User: The target is a bacterial carrier domain-containing protein.

Target sequence: MDKAEIVSAVKEQVIVIAKQLGMDASGLNADDIIPATGLLDSAGLMQLIAWYEDFYEIPLSQEEINIDNLGTLDAMACFVLKRKGL

Starting nanobody, numbered sequentially along the chain: EVQLVESGGGVVQPGGSLRLSCAASGFTISNYFMYWYRQAAGIERELIASIRSERSTNYVKSVKGRFTISRDNSENTMYLQMNSLRAEDTGLYYCAKVAIVIDRRDFDFRLEVDYWGQGTLVTVSS

Structure prediction before any mutation:
């Protein structure tokens, strides 16, 4: 898997979760700060993180759940690649 | 009203086992991060286990391999199976509902405990 594939997969999940909240995330850019967009609320961000850990099989410590690692589509893709040694 | 009620604590000998329960009401536990903390006398509460989904569980080093966190969504209840108990496991055990707090002004988020249970006492002594 490569960075572009991960960005696309994570964005699709953001779109699914945002839609459940009545929001349209289709215009989300890879460098947008997701919590700042208003596309997801606290529960939606929690759902995204839980899916991400599970789908990529990368258990996160409490310290790893932060804006630097998970705040943008790019950051989330880079973090998966780093954890998998790619 | 959100409530978390722990049960299952007691006195057990070293090497023994206990299963703690956290019965939740006022919310659906499968939609949230749920954590177990413990507090020994004179020490701040420490995170020991977390469950964020059925396959997304984490443990601190001191309990990994001995404790298992799980939940039963039909009972809206979280569990902590504690095996191979040691004297240093003695303490008050709390379940916690954890929320993400978003600060859009600082472009930040953090995990915070939203609600605590009352605690259940575990004493490991011979």
């Amino acid at each position: 898997m490569d960075k572009a594939e991960i960005v696309s997969a994570v964005k699709e999940q953001v779109i699914v979760i945002a839609k459940q909240l009545g929001m349209d995330a289709s215009g989300l850019n890879a460098d947008d700060i997701i919590p700042a967009t208003g596309l997801l609320d606290s529960a939606g961000l929690m759902q995204l993180i839980a899916w991400y850990e599970d789908f990529y099989e990368i258990p996160l410590s409490q310290e790893e759940i932060n804006i630097d690692n998970l705040g943008t589509l790019d950051a989330m893709a880079c973090f998966v690649l780093k954890r998998k040694g790619l | 009203e959100v409530q978390l009620v722990e049960s299952g604590g007691g006195v057990v000998q070293p090497g023994g086992s206990l299963r703690l329960s956290c019965a939740a009401s006022g919310f659906t536990i499968s939609n949230y991060f749920m954590y177990w903390y413990r507090q020994a006398a004179g020490i701040e509460r420490e995170l020991i286990a977390s469950i964020r989904s059925e396959r997304s569980t984490n443990y601190v080093k001191s309990v990994k391999g001995r404790f298992t966190i799980s939940r039963d969504n039909s009972e809206n209840t979280m569990y902590l199976q504690m095996n191979s108990l040691r004297a240093e496991d003695t303490g008050l055990y709390y379940c916690a509902k954890v929320a993400i707090v978003i600060d859009r002004r600082d472009f930040d988020f953090r995990l915070e405990v939203d609600y605590w249970g009352q605690g259940t006492l575990v004493t490991v002594s011979s």

Every structure and effect on binding here comes from computation rather than experiment.

How does a candidate with the binder mutations F33→Y and I100→Y fare?

Expert: It comes out far behind the starting design in the prediction. Originally, F33 in CDR1 rests against the target's M46 and I49, while I100 in CDR3 meets target L45 and M46 and hydrogen-bonds through its backbone to target S42. Tyrosines may bring too much bulk or polarity to this hydrophobic patch, but the candidate cannot be placed reliably, and the two effects cannot be separated.

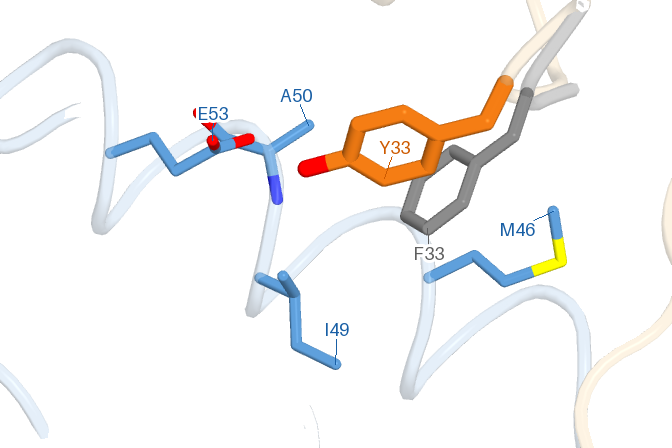
F33→Y laid onto the earlier design's pose, with the old side chain gray, the new one orange, and target M46, I49, A50 and E53 blue. Each close-up shows one of several predicted models, with close polar atoms joined by dashes; some don't hold up in repeat predictions, and the text doesn't count them.

User: What about D108→M in CDR3?

Expert: This is predicted to bind worse than the starting design. Binder D108 only grazes target I67, and the methionine's position is uncertain, so the contacts do not explain the loss.

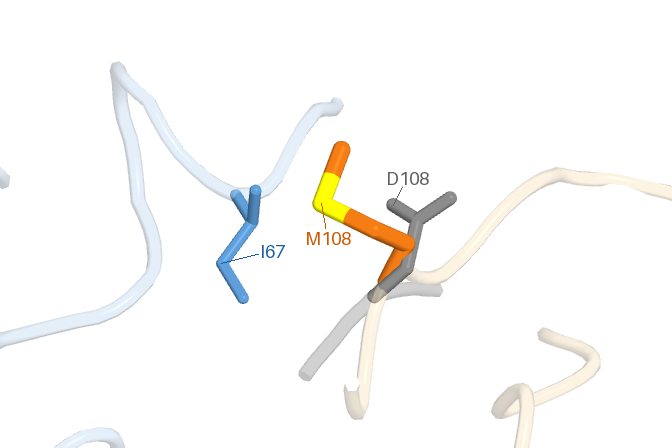
D108→M beside target I67.

User: And N58→S together with I102→S?

Expert: The pair gives a predicted loss. In CDR2, N58 hydrogen-bonds to the backbone of target L60, and in CDR3, I102 lies against target P35 and L45. No dependable structure emerges with the serines. One may be too short to keep the hydrogen bond, and the other too small and polar to cover that surface.

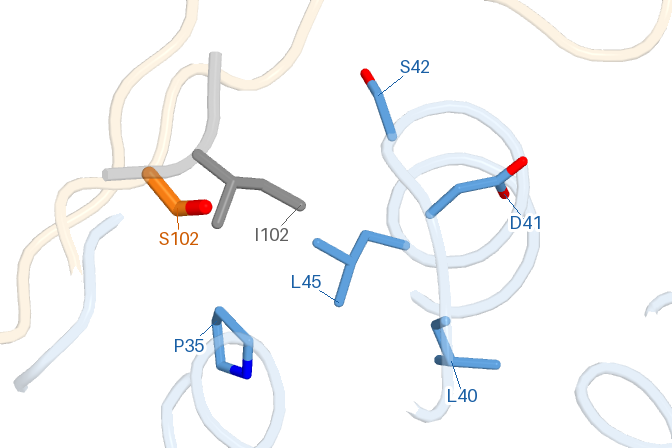
I102→S near target P35, S42 and L45.

User: What happens with F107→L and L111→V, both in CDR3?

Expert: Predicted affinity is lower, so the starting design stays. Its F107 touches the target's I33 and A36, and its L111 touches target Q62 and I65. Both replacements remain hydrophobic but change size and shape, which may spoil the fit. Their own contacts are unresolved.

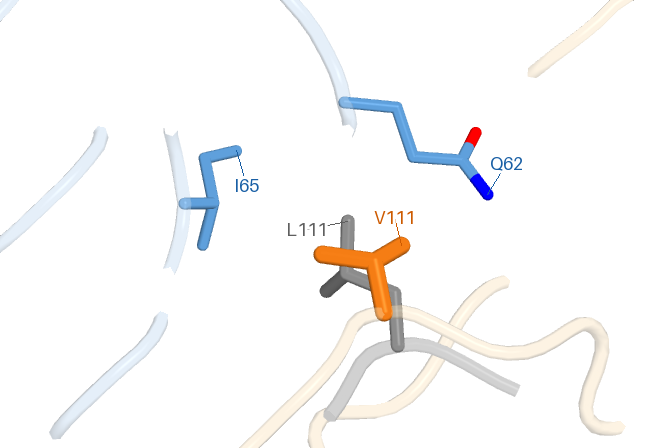
L111→V with target Q62 and I65.

User: How do Y35→D and R55→H do?

Expert: They bring a large predicted loss. Y35 in CDR1 leans on target Q62, and R55 in CDR2 forms a salt bridge with target D54. The new arrangement is uncertain, but a shorter, mostly neutral histidine probably gives up the bridge, while aspartate replaces an aromatic ring with negative charge near an already acidic target.

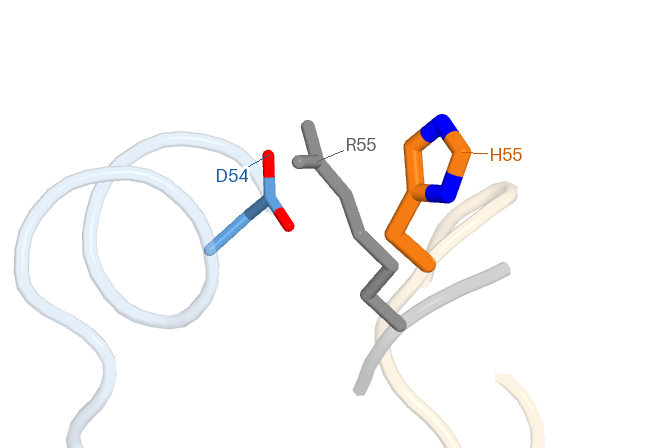
R55→H next to target D54.

User: What does R52→L do alone?

Expert: The candidate is predicted to bind far worse. R52 in CDR2 makes a salt bridge with target E53, hydrogen-bonds to the backbone of target L60 and touches target I65. Leucine has no reliable modelled position, but its side chain can make neither polar interaction, which suggests that these help anchor the binder.

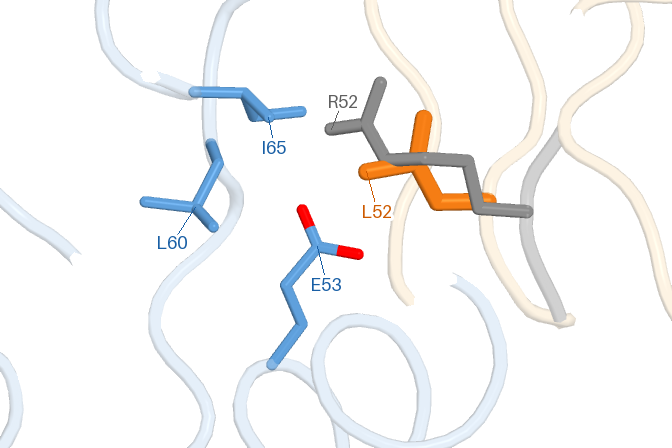
R52→L among target E53, L60 and I65.

User: And I100→W?

Expert: Predicted affinity is much lower than the starting design's. The binder's isoleucine fits against target L45 and M46, with its backbone bonded to target S42. The tryptophan candidate cannot be placed with confidence. Together with the earlier tyrosine, it suggests there is little room here for an aromatic ring.

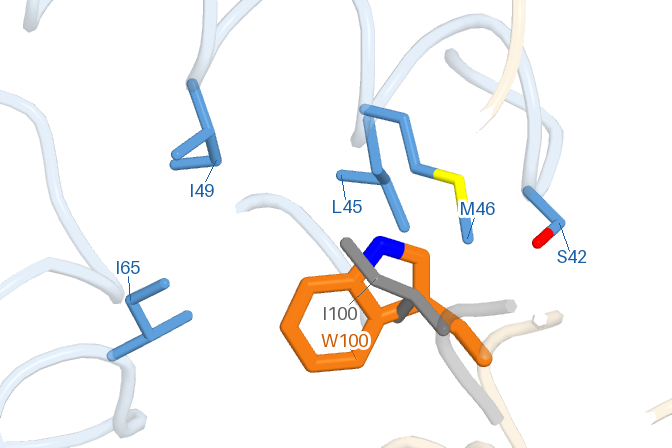
I100→W with target S42, L45 and M46.

User: Suppose CDR1 takes both Y32→W and F33→Y.

Expert: That falls far behind in the prediction. Both original residues contact target M46, and binder F33 also reaches target I49. The new contacts are unknown. F33→Y now appears in two large losses, so its hydroxyl may be unwelcome on this nonpolar surface, though neither candidate isolates it.

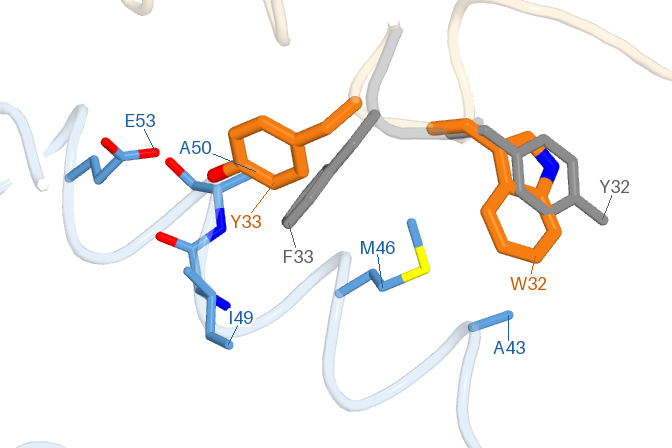
Y32→W and F33→Y laid onto the earlier design's pose, near target A43, M46, I49 and E53.

User: What about D108→M combined with F109→T?

Expert: The predicted loss is large. F109 in CDR3 nestles among the target's P35, L45, I65, N66 and I67, a mostly hydrophobic site that a small, polar threonine would probably fill poorly. There is no trustworthy structure to check, but the loss exceeds that of D108→M alone, suggesting that F109→T adds its own cost.

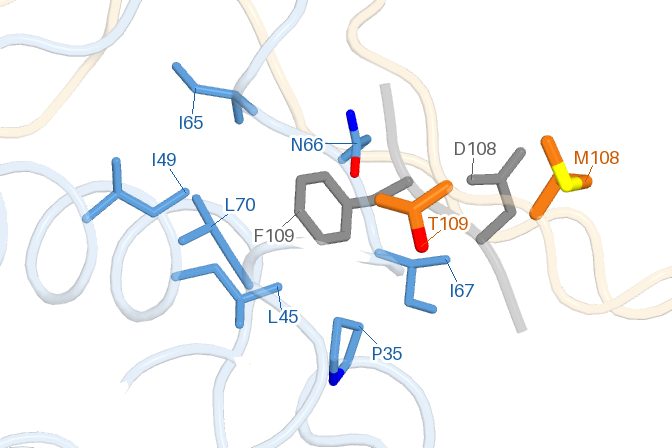
F109→T and D108→M with target P35, L45, I65, N66 and I67.

User: How does Y35→L compare?

Expert: It comes out behind the starting design in the prediction. Binder Y35 lies against target Q62, and where leucine would sit is unclear. A flat ring with a hydroxyl may suit the glutamine's amide better than a branched hydrocarbon does.

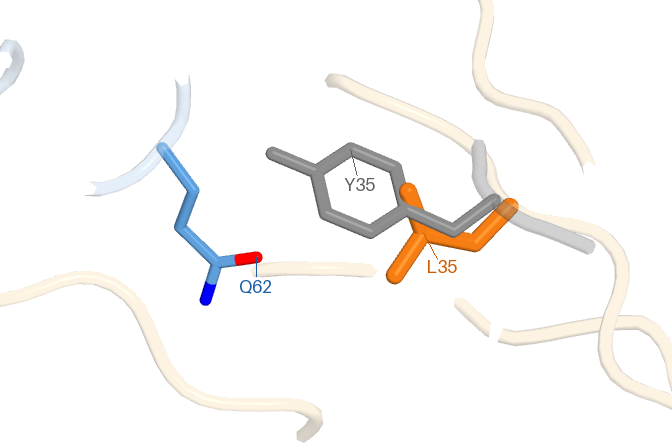
Y35→L beside target Q62.

User: What comes of Y32→W with F109→V?

Expert: Predicted binding is about the same, and the starting design remains the best design so far. Binder W32 touches target M46 as the tyrosine does. Binder V109 keeps target P35, I65 and N66 but loses L45 and I67, while binder D108 gains a hydrogen bond to the backbone of target I67, perhaps compensating. A smaller hydrophobic residue thus seems tolerable at 109 in this combination. Tolerance of W32 also casts more suspicion on its earlier partner, F33→Y.

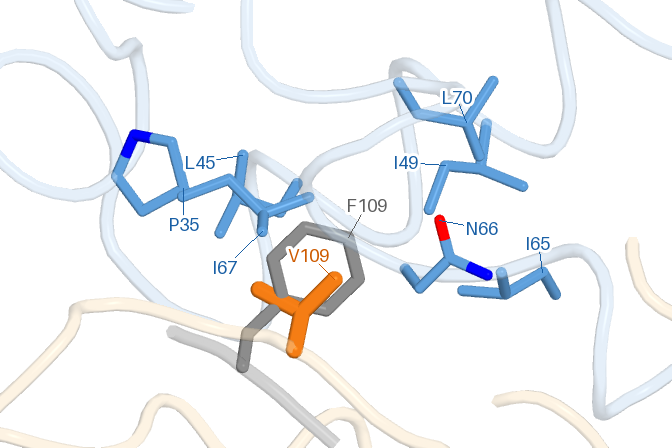
F109→V among target P35, L45, I65, N66 and I67.

User: And L111→A by itself?

Expert: It gives a large predicted gain and becomes the best design so far. Where leucine presses against target Q62 and I65, alanine makes a backbone hydrogen bond to Q62. Other contacts shift too. Binder N58 trades its bond to the backbone of target L60 for one to target E53 and a contact with target P59. Binder I102 reaches target S42, and binder R52 leaves target I65. The smaller side chain plausibly lets the whole binder settle into a better fit.

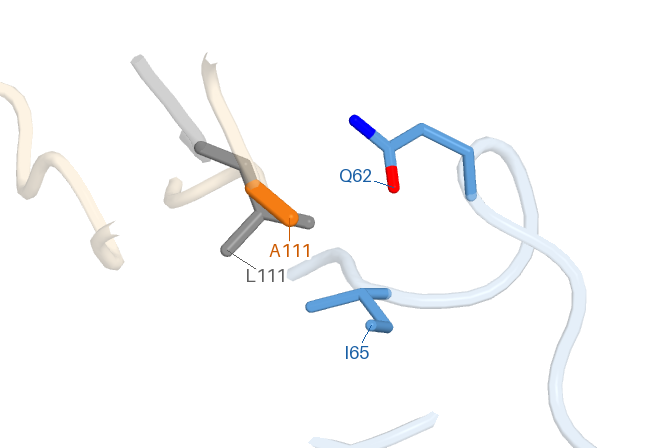
L111→A with target Q62 and I65.

User: On that design, what do R52→Y and R110→F do?

Expert: They lower predicted affinity sharply. Binder R52 pairs with the charge of target E53 and bonds to the backbone of target L60, whereas R110 in CDR3 only brushes target I65. The candidate's placement is unresolved. Losing the salt bridge is a likely cause, as with R52→L, though R110→F may contribute.

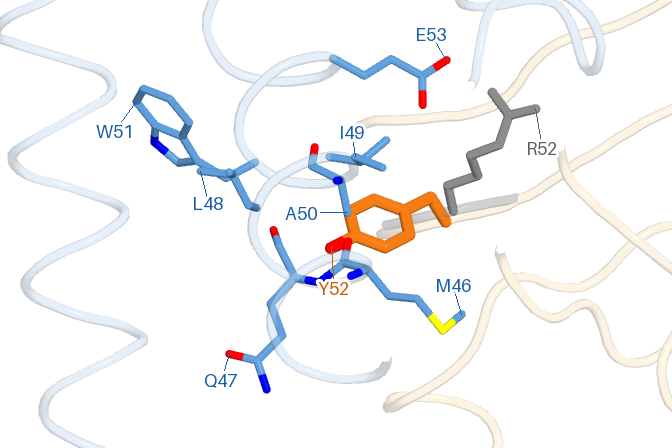
R52→Y laid onto the earlier design's pose, near target I49, A50 and E53.

User: How about F107→G and A111→V?

Expert: This candidate is predicted to bind far worse than the best design so far. Binder F107 rests on target P35 and A36, which glycine hardly reaches. Binder V111 touches target Q62 and I65 much as leucine does, and the backbone bond to Q62 disappears. Binder N58, I102 and R52 revert to their starting contacts, and binder R104 bonds to the backbone of target P35. Valine may undo the fit that alanine allows, but the missing ring could matter too.

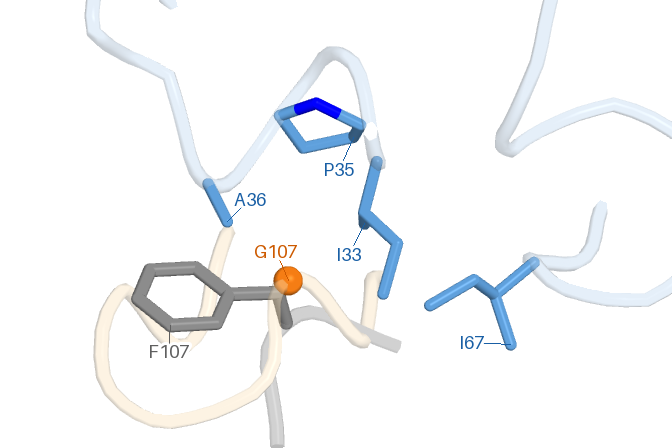
F107→G near target I33, P35, A36 and I67.

User: What is the result of N58→Q with F107→Y?

Expert: It comes out ahead in the prediction, and both mutations join A111 in the best design so far. Binder Q58 keeps the hydrogen bond to target E53 and the contact with target P59, and adds a bond to the backbone of target L60. Binder Y107 covers target P35 and A36 just as phenylalanine does. Glutamine's longer reach is a plausible explanation, although neither mutation is isolated.

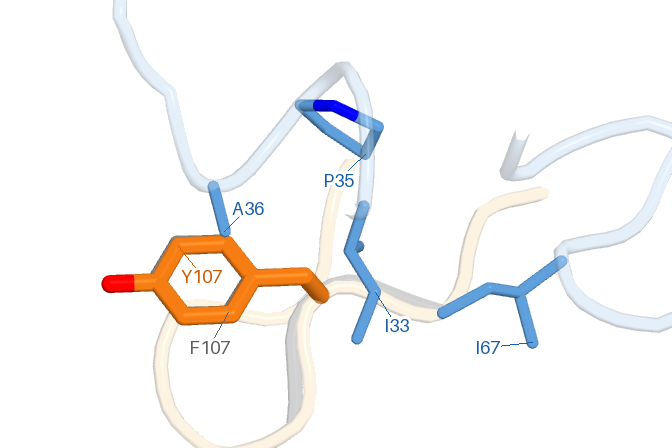
F107→Y near target I33, P35, A36 and I67.

User: And I100→V with D106→T, in CDR3?

Expert: Predicted affinity is higher, so both are carried forward. Binder V100 retains the backbone bond to target S42 and the contact with target M46, and also meets target L45, which I100 no longer does in the preceding design. Binder position 106 only skims target I67 with either residue. A more compact fit at 100 or the removal of a negative charge could be helping. Binder A111 loses its bond to target Q62, so that bond appears dispensable.

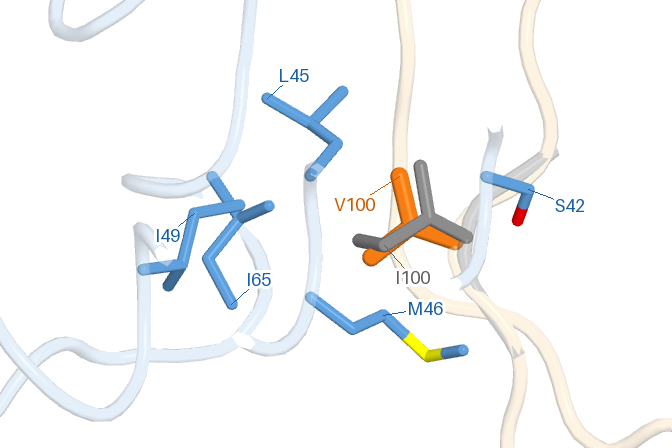
I100→V with target S42, L45 and M46.

User: What about A99→V and T106→A?

Expert: The result is a large predicted loss, and neither is kept. Position 99 in CDR3 contacts target M46 before and after, while binder A106 has no steady target contact in place of threonine's faint one with target I67. Binder A111 regains its bond to target Q62, but binder R52 loses its own bond to that residue. Binder Y107 also leaves target P35, and binder F109 leaves target G71. Extra bulk at 99, or a changed loop shape at 106, may shift the interface.

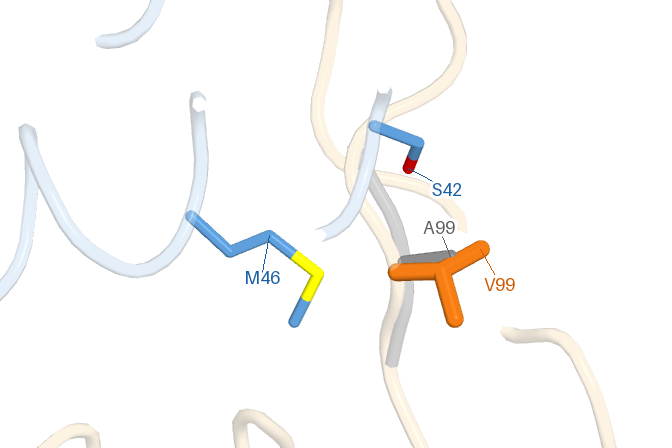
A99→V beside target S42 and M46.

User: How does a candidate with F33→L and S53→F fare?

Expert: In the prediction it is far behind the best design so far. Binder F33 covers target M46 and I49, and S53 in CDR2 just reaches target A50. With no reliable structure for the candidate, the cause is open: leucine may cover the patch less well, or the phenylalanine at 53 may crowd the target's helix.

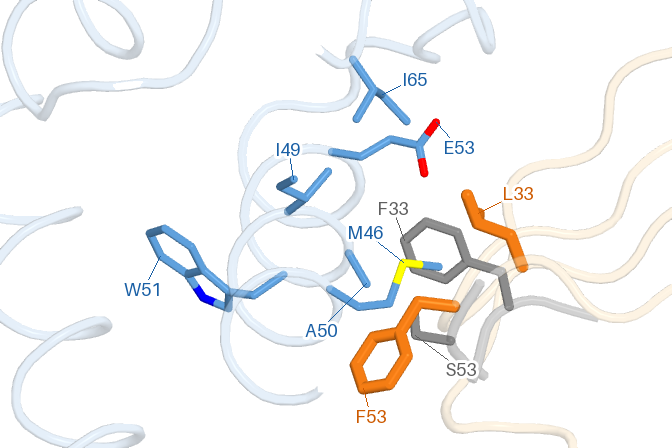
F33→L and S53→F with target M46, I49, A50 and E53.

User: Which design is best overall?

Expert: It carries N58→Q, I100→V, D106→T, F107→Y and L111→A. It is predicted to bind far better than the starting design, and its interface is modelled with confidence.

Final sequence: EVQLVESGGGVVQPGGSLRLSCAASGFTISNYFMYWYRQAAGIERELIASIRSERSTQYVKSVKGRFTISRDNSENTMYLQMNSLRAEDTGLYYCAKVAVVIDRRTYDFRAEVDYWGQGTLVTVSS

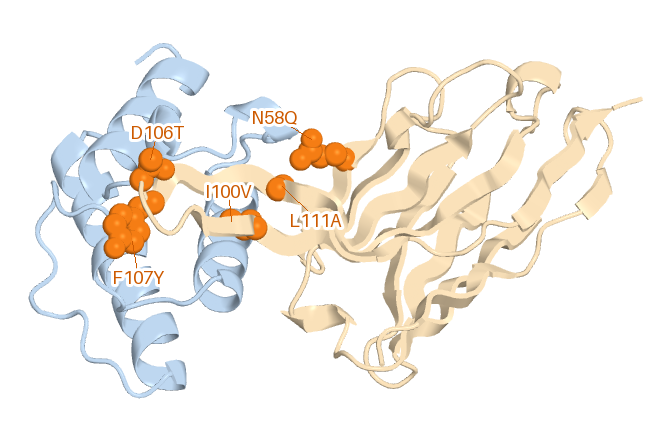
The whole final complex, with the target pale blue, the binder pale orange, and side chains that differ from the start as orange spheres.

User: What does this target want from a binder?

Expert: The predictions favor well-sized hydrophobic residues over the target's P35, A36, L45, M46 and I49. On the binder, that means phenylalanine at 33, compact aliphatic residues such as V100 and I102, and aromatic rings at 32 and 107. Binder F109 spreads from this patch toward target I65, I67 and L70, although valine is tolerated there alongside W32.

Next to that surface, they favor charged and polar partners. Binder R52 and R55 form salt bridges with target E53 and D54 respectively, binder S56 and Q58 hydrogen-bond to target E53, and binder Y35 meets target Q62. The long side chains of binder R52 and Q58 also reach the backbone of target L60.

The clearest single preference is for a small residue, alanine, at binder position 111. The predictions argue against removing the binder's R52, putting an aromatic ring at 100, or using leucine at 35 or methionine at 108. More tentatively, because the evidence comes from paired mutations, they disfavor replacing the binder's F33 or R55, enlarging A99, removing the ring at 107, and placing small polar residues at 102 or 109.